# Minibinder mutations at the strand face of Aquicella VirK

A strand tyrosine, flanked in the binding site by histidines and other tyrosines, marked the surface studied on the VirK protein from Aquicella. All structures and effects described here came from structure prediction and may not reflect real binding.

Target sequence (possibly one domain of the protein): MKIHSIGLKAAALVTGFISPVCMASQALTSYDQLLQALHQGDDVKAIVYFDKCVLKPLPGIKMLKAESDTGGTSTRINFSIFSHYKVKTDAGQERYVIATSNTILTEHAALGLVHAYGRLRVYEDNSAEFHAAYYDAKTYALKGGANYLCRISSGADDGAVVLKE

Starting 76-residue minibinder: SEEEIKEAILEILEMMYFLVNIAQNMLEQMLQQAQNGGDDDDGDDEDGMSPEEIEELINALDYIEDALMELMAALQ

Structure prediction before any mutation:
Amino acid sequence: MKIHSIGLKAAALVTGFISPVCMASQALTSYDQLLQALHQGDDVKAIVYFDKCVLKPLPGIKMLKAESDTGGTSTRINFSIFSHYKVKTDAGQERYVIATSNTILTEHAALGLVHAYGRLRVYEDNSAEFHAAYYDAKTYALKGGANYLCRISSGADDGAVVLKE
Amino acid sequence: SEEEIKEAILEILEMMYFLVNIAQNMLEQMLQQAQNGGDDDDGDDEDGMSPEEIEELINALDYIEDALMELMAALQ
């Protein structure tokens, strides 16, 4: 029974215990990891959990109970088209951002048929902004929307933006 | 009346806000294309906007977006 002496071989089992995580699905936990994955040509999706963000209502817009009545507390957006560029803050500082956006024509539970615009911006400090705006399908009147101030999840229950390859 | 004029102005501002969001999306797509395929020699590749020019327009549209929101809020 030479097998019972595998105290060192138990370390190999620990290694095997970890191996599936890297191949099946990989969470990205930072701006740097996101940028690296996108530059490597990886498909990345984001799930944004709005209840873990700070909501900034669009001022002067009648906000229906849409966030609570939209059929969910989260949204999904893909980095199928993305850009990486510098923006200026109000203080004149330049920061890099990774951005993606999408517009779709869809039926909103509270607002009816709308053009739904979503924009995710991920910053170097692992903060993120999600901008939602809903426009009437025929008149383009702004019917609703919000800005969400969020953070990238580190892999724990500590952030609203979950990035997955 | 003044209220009818304010409502008409608000409708115009809302349409402008939509167009800004669309333009931001279009410029972000153009920037990606310029960054991914734009490593040709400088001599022939200046038919379109440079990445720096696109970046400047995106920043300008971000400023305009904020200004439109402030104007819409002031007219409420």
């Amino acid at each position: 029974m030479k097998i019972h002496s595998i105290g060192l071989k138990a370390a190999a089992l620990v290694t095997g215990f970890i191996s599936p995580v890297c191949m099946a699905s990989q969470a990205l936990t930072s701006y740097d990891q996101l940028l690296q994955a996108l530059h490597q040509g990886d498909d990345v999706k984001a799930i944004v959990y709005f209840d873990k963000c700070v909501l900034k209502p669009l001022p002067g817009i009648k906000m229906l109970k849409a966030e609570s009545d939209t059929g969910g507390t989260s949204t999904r957006i893909n980095f199928s088209i993305f850009s990486h560029y510098k923006v200026k803050t109000d203080a004149g500082q330049e920061r890099y951002v990774i951005a993606t956006s999408n517009t779709i024509l869809t039926e909103h539970a509270a607002l009816g048929l709308v053009h739904a615009y979503g924009r995710l911006r991920v910053y170097e400090d692992n903060s993120a902004e999600f901008h939602a705006a809903y426009y009437d399908a025929k008149t383009y009147a702004l019917k609703g929307g919000a800005n969400y101030l969020c953070r990238i999840s580190s892999g724990a229950d500590d952030g609203a933006v979950v990035l997955k390859e | 009346s003044e209220e009818e004029i304010k409502e008409a102005i608000l409708e115009i501002l809302e349409m402008m806000y939509f167009l800004v969001n669309i333009a931001q999306n279009m410029l972000e797509q153009m920037l990606q294309q310029a960054q991914n395929g734009g490593d040709d020699d400088d001599g022939d590749d200046e038919d379109g906007m440079s990445p720096e020019e696109i970046e400047e327009l995106i920043n300008a549209l971000d400023y305009i977006e904020d200004a439109l929101m402030e104007l819409m809020a002031a007219l409420q």

That tyrosine, target Y135, met binder Y17, F18 and N21 on helix 1. Farther along, helix 1 crossed target S101 and reached I81–Y85, while helix 2 ran past target K86–K88, R121, R119 and the L58–G60 loop. Each step mutated the parent, meaning the best design so far, and was compared with it.

## Helix 1 along the strands

Step 1 introduced E14L + N21Y, which made the predicted interaction much weaker than the parent's. Binder E14 had rested against target A141 and L142 and hydrogen-bonded to the L142 backbone, a bond that leucine could not keep. Binder N21 had bonded to target Y135, whereas Y21 engaged Y117, R119, H131 and N147. The binder shifted, and its Y17 left target Y135 and L142. The larger ring may have displaced the helix, although the mutations were not separated. The parent was kept.

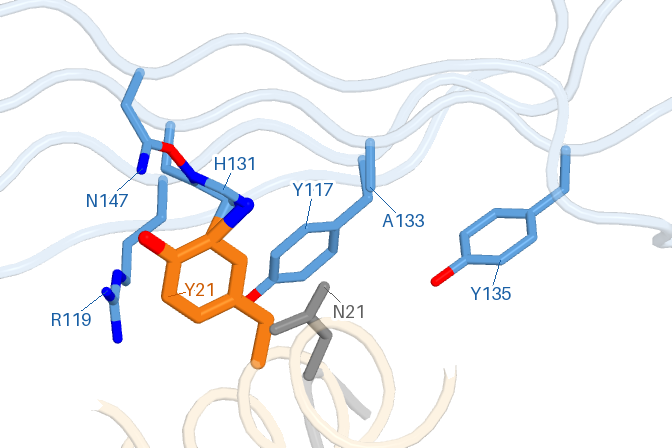
N21Y with target Y117, R119, H131, Y135 and N147, showing the old side chain in gray, the new one in orange and target residues in blue. Here and below, any dashes link polar atoms that lie close in one sampled model; the description keeps to bonds found in a majority of the models.

In step 2, Y17I + Q35H reduced modelled binding and was discarded. Binder Y17 had lain against target H131, Y135 and L142, but the shorter isoleucine only grazed Y135. Binder H35 lost the bond that Q35 had made to the target H84 backbone and found no lasting partner. Backbone bonds from binder E14 and E55 also disappeared. Either mutation could have contributed, since each gave up contacts.

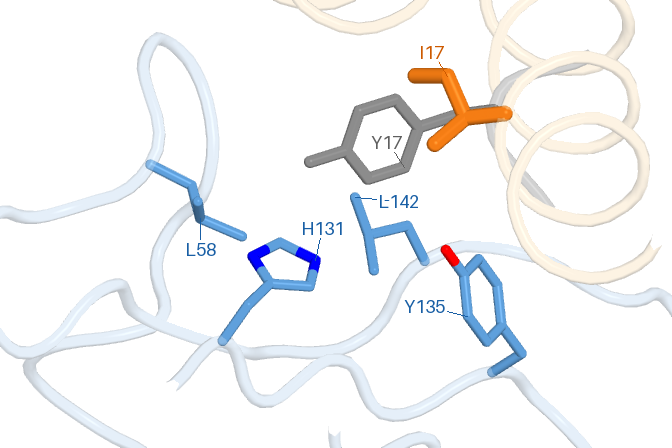
Y17I with target L58, H131, Y135 and L142.

The predicted consequence of N25T, in step 3, was strengthened binding. Binder N25 had bonded to both the side chain and backbone of target S101, and T25 kept only the side-chain bond. Binder Y17 traded packing for a hydrogen bond with target H131, while binder Q32 and Q76 lost contacts. These changes did not clearly explain the gain, though a compact hydroxyl side chain may suit the space opposite the serine. N25T was carried forward.

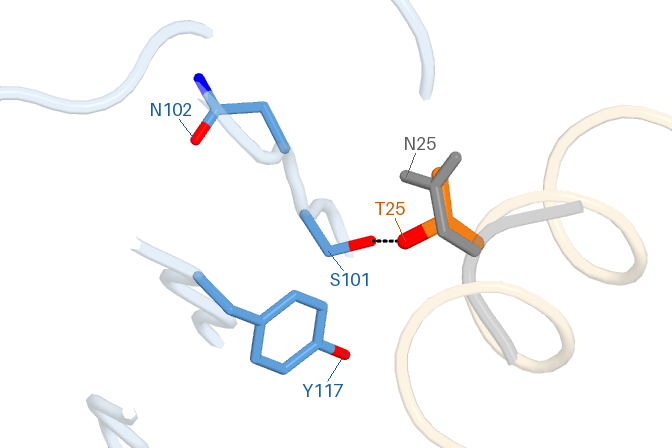
N25T with target S101, N102 and Y117.

## The aromatic patch and the L58–G60 loop

Relative to the new parent, F18R + A73L in step 4 made the computed interaction far weaker, and the binder could no longer be placed reliably. Binder F18 had nestled among target H115, Y135 and Y140, and binder A73 had sat against target P59. A charge in the aromatic patch or extra bulk against the proline might have been responsible, but the new contacts could not be read. Neither mutation was kept.

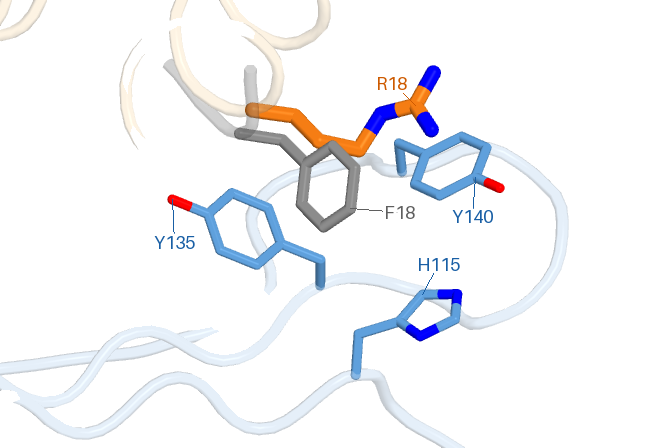
F18R with target H115, Y135 and Y140, with the variant laid onto the parent's pose.

In step 5, E65L + M69F sharply reduced predicted binding and was dropped. Binder E65 had formed a salt bridge with target R119 and a hydrogen bond with H131, whereas leucine merely brushed R119. Binder F69 retained methionine's contacts with target L58 and P59 but not I61. The binder moved, and its E14 came away from target A141 and L142. Losing the charge pair was a plausible cause, though the rigid ring may also have contributed.

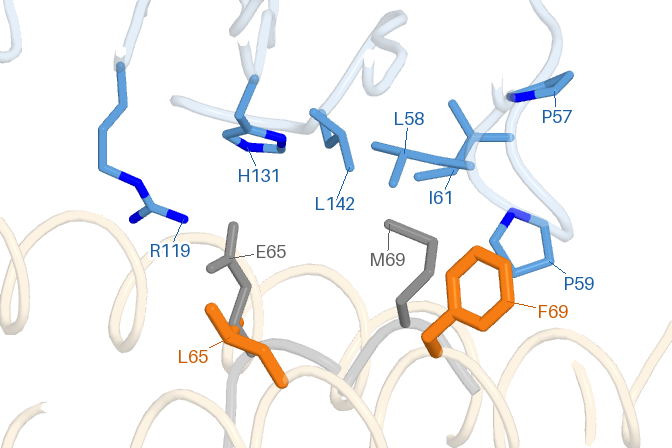
E65L + M69F with target L58, P59, I61, R119 and H131.

## The connecting loop and polar contacts

For G37K, in step 6, the expected consequence was preserved binding. Position 37 lay in the binder loop between the helices, and neither glycine nor lysine made a persistent target contact. The added charge apparently had nothing to act on, and the parent stood.

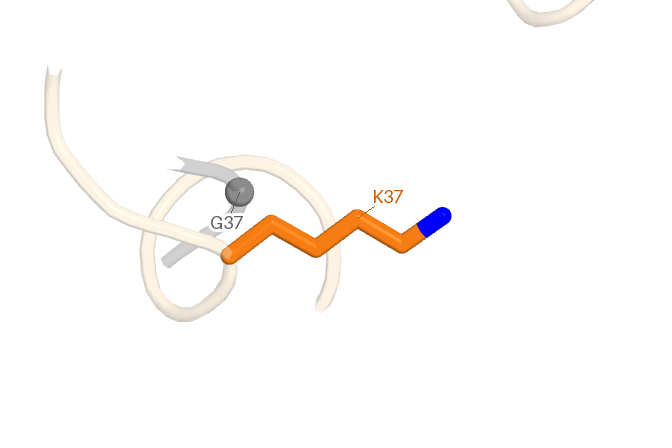
G37K, with no target residue close enough to be drawn.

Step 7, Q24N + N59D, left the modelled interaction neither stronger nor weaker than the parent's. Binder Q24 had bonded to target R119, and the shorter N24 bonded to Y117 instead. Binder N59 had bonded to the backbone of target K86 and K88, but D59, lacking the amide donor, only skimmed V87 and K88. New bonds from binder N21 to target Y117 and H131 may have offset these and other losses. The pair was not adopted.

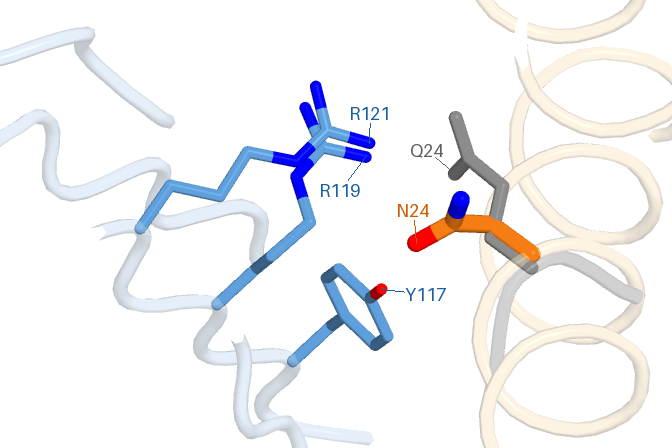
Q24N with target Y117, R119 and R121.

In step 8, Q29N + N59D did not appreciably alter predicted binding. Shortening binder Q29 nearly removed its contact with target I81. Binder D59 again lost the backbone bonds, and N21 again gained bonds to target Y117 and H131. Taken with step 7, this suggested that the N59 bonds were dispensable in this setting. The parent was unchanged.

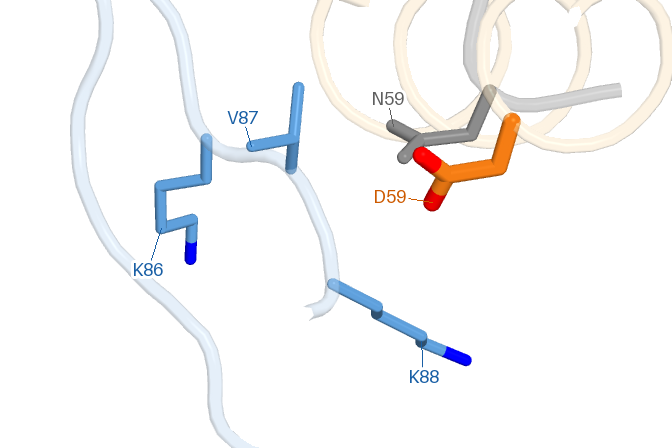
N59D with target K86, V87 and K88.

## Helix 1 from end to end

Step 9 applied E14L + N21Y to the parent carrying T25, and the computed consequence was greatly weakened binding. Binder L14 exchanged target A141 and L142 for I61 and L64. Binder Y21 gave up the bond to target Y135 and pressed against Y117, R119, H131 and A133. As in step 1, the binder was repositioned and its Y17 lost target Y135 and L142. The new contacts evidently did not compensate, and the pair was rejected.

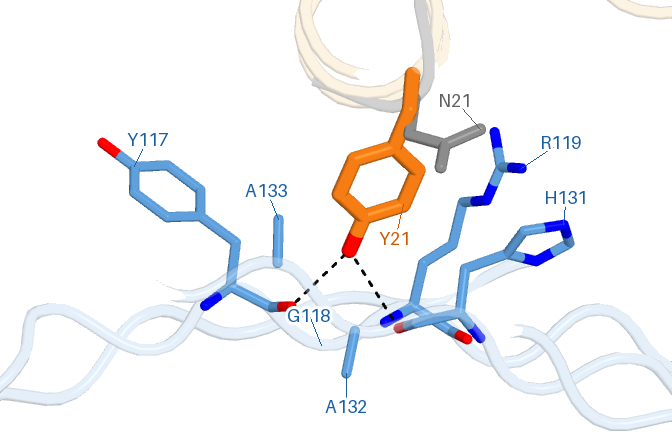
N21Y with target Y117, R119, H131 and A133, with the parent laid onto the new pose.

Relative to the parent, M15P + Q32F in step 10 made the predicted interaction stronger. Binder M15 had scarcely reached target T139 and Y140, whereas P15 sat against the Y140 ring. Binder Q32 had contacted target I81 and F82, and F32 settled against F82. Binder Q76 also regained target G60, although Y17 lost its bond to H131. Proline usually strains a helix, but both new side chains offered nonpolar rings to aromatic partners, which may explain the gain. The pair was carried forward, with neither mutation tested alone.

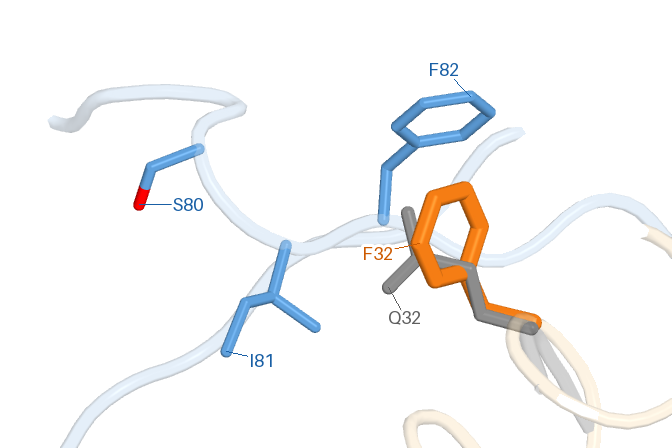
Q32F with target S80, I81 and F82.

In step 11, N21Y + Q24M severely reduced expected binding, leaving no dependable placement of the binder. In the parent, binder N21 had bonded to target Y135 and Q24 to R119. Methionine lacked the amide for the latter bond. Every variant carrying Y21 had fared far worse, which suggested that a large ring fitted poorly here, though it always came with another mutation. The parent was retained.

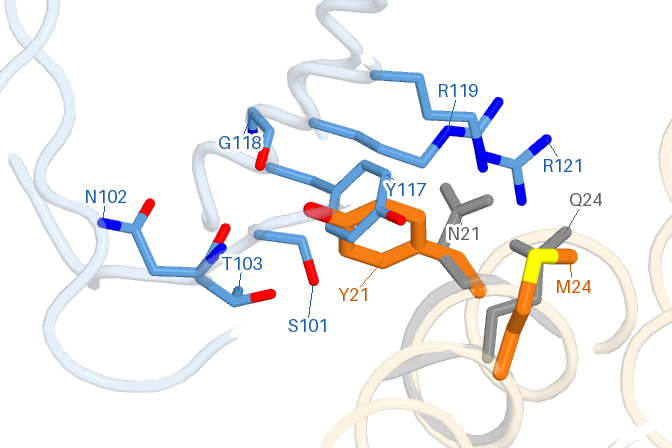
N21Y + Q24M with target S101, Y117, R119 and R121, with the variant laid onto the parent's pose.

## The Y140–L142 loop and its neighbors

The predicted consequence of E14S + E65N, in step 12, was much weaker binding, and the pair was set aside. Binder S14 kept the contact with target A141 and the bond to the L142 backbone, but no longer packed against L142. Binder N65, shorter than glutamate and neutral, lost both target R119 and H131. As in step 5, the missing salt bridge was a likely contributor.

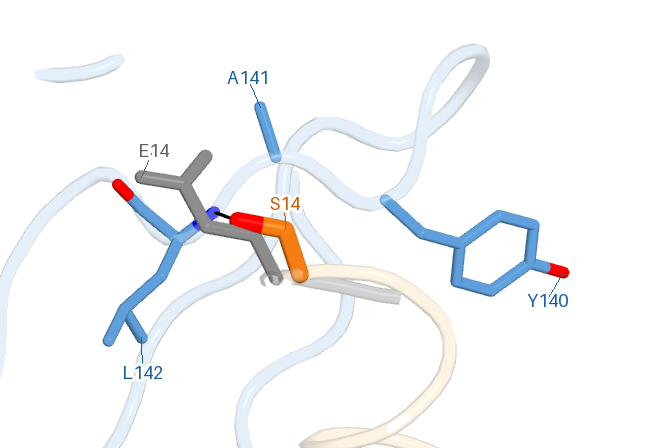
E14S with target Y140, A141 and L142.

Step 13, F18I + Q76E, made the modelled interaction far weaker than the parent's and was not kept. Binder I18 held target Y135 and picked up L142, but lost phenylalanine's contacts with H115 and Y140. Binder P15 also lost target Y140, and binder Y17 lost Y135. At the binder's C-terminus, E76 stayed against target G60 and added a backbone bond. The losses clustered around position 18, suggesting that a branched aliphatic side chain could not span the aromatic patch.

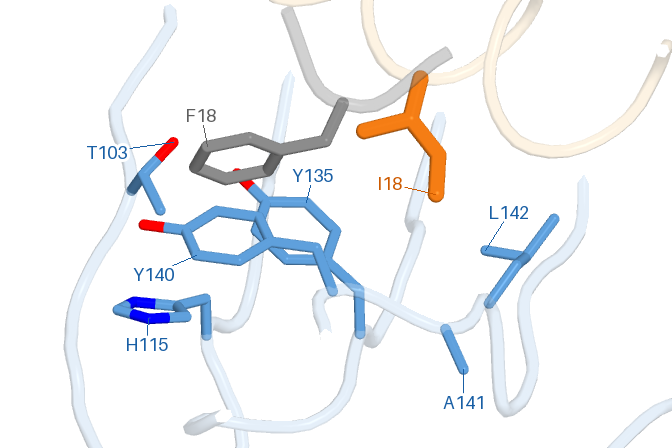
F18I with target H115, Y135, Y140 and L142.

## The central strands

In step 14, I22R did not noticeably change predicted binding, so the parent remained. Binder I22 had leaned on target T103, which arginine hardly contacted. Nearby, binder Y17 regained its bond to target H131 and lost L142. Hydrophobic packing against T103 therefore seemed to contribute little.

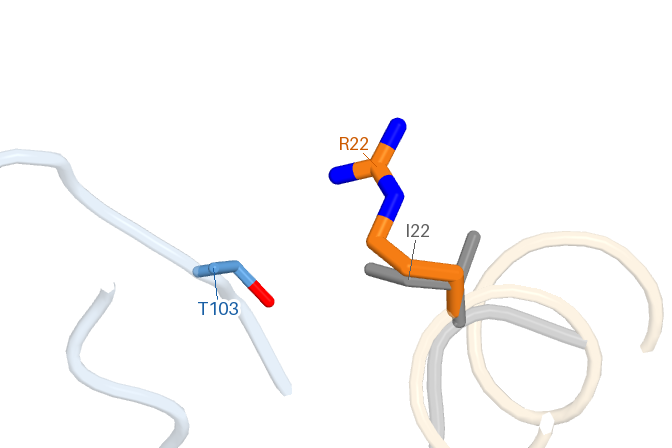
I22R with target T103.

For D62F + E65T, in step 15, the computed consequence was weakened binding. Binder F62 replaced aspartate's salt bridge to target R121 with packing against Y85, V87 and R121, while T65 made no sustained contact. Binder E28 also lost its salt bridge to target R121, and binder Q24 its bond to R119. The added nonpolar contact apparently did not repay the lost charge pairing, and the mutations were dropped.

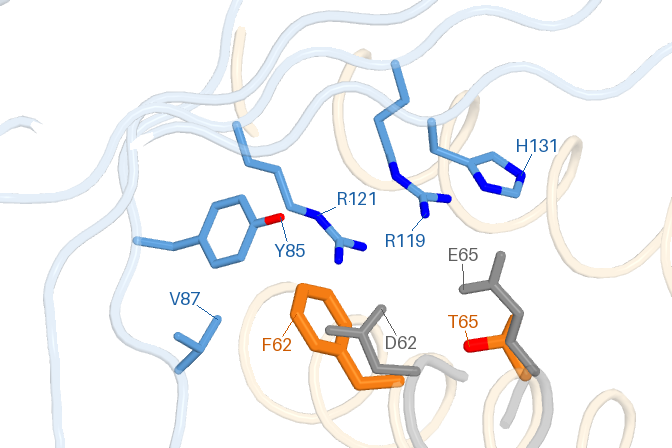
D62F + E65T with target Y85, V87, R119, R121 and H131.

Relative to the parent, Y17K + I22Q in step 16 made the predicted interaction stronger, and both were kept. Binder Y17 had rested on target Y135 and L142, whereas K17 lay along Y135 and hydrogen-bonded to it and to H131. Unlike the isoleucine of step 2, lysine combined reach with a polar tip. Binder Q22 replaced packing against target T103 with a hydrogen bond, while binder M69 lost target L58. Either new polar contact could have driven the gain.

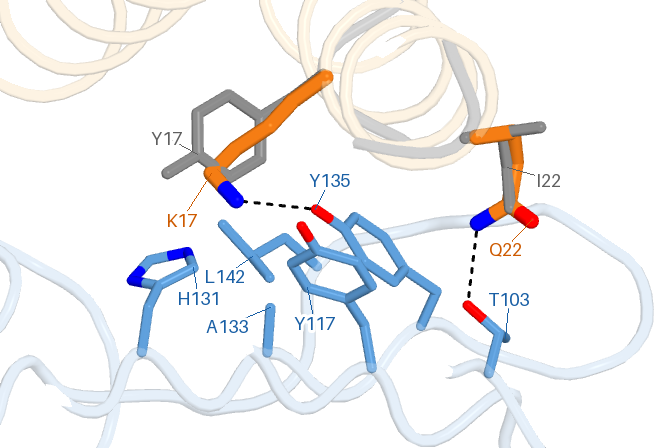
Y17K + I22Q with target T103, H131, Y135 and L142.

## The complete interface

The best design carried M15P, Y17K, I22Q, N25T and Q32F. Its interface was modelled with confidence, and it was predicted to bind far better than the starting design.

Final sequence: SEEEIKEAILEILEPMKFLVNQAQTMLEQMLFQAQNGGDDDDGDDEDGMSPEEIEELINALDYIEDALMELMAALQ

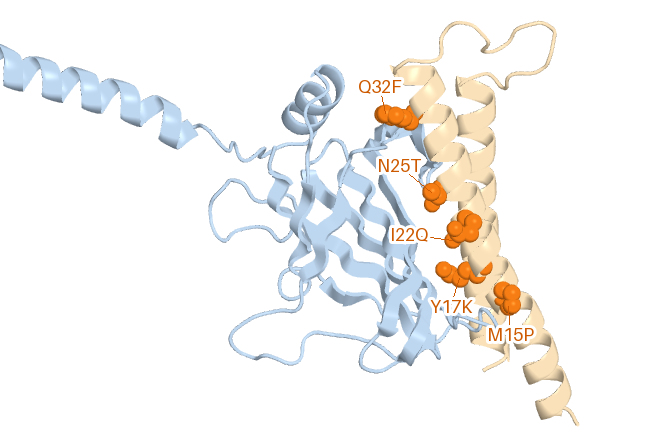
The final complex, with the target in pale blue, the binder in pale orange and the side chains that differ from the start as orange spheres.

The predictions favored nonpolar rings at both ends of the helix 1 contact: binder F18 among target H115, Y135 and Y140, P15 against Y140, and F32 against I81 and F82. Between them, they favored hydrogen-bonding side chains, with long K17 reaching target H131 and Y135, compact N21 at Y135, Q22 at T103 and T25 at S101. Acidic residues suited the target arginines, with binder E65 opposite R119 and E28 and D62 opposite R121, while binder E14 held the A141–L142 loop.

The predictions disfavored a bulky ring at binder position 21, a short nonpolar residue at 17, and replacement of E14, F18 or E65. These cautions, like most of the gains, rested on paired mutations, and only N25T improved predicted binding on its own. Binder positions 29, 37 and 59 tolerated the substitutions tried.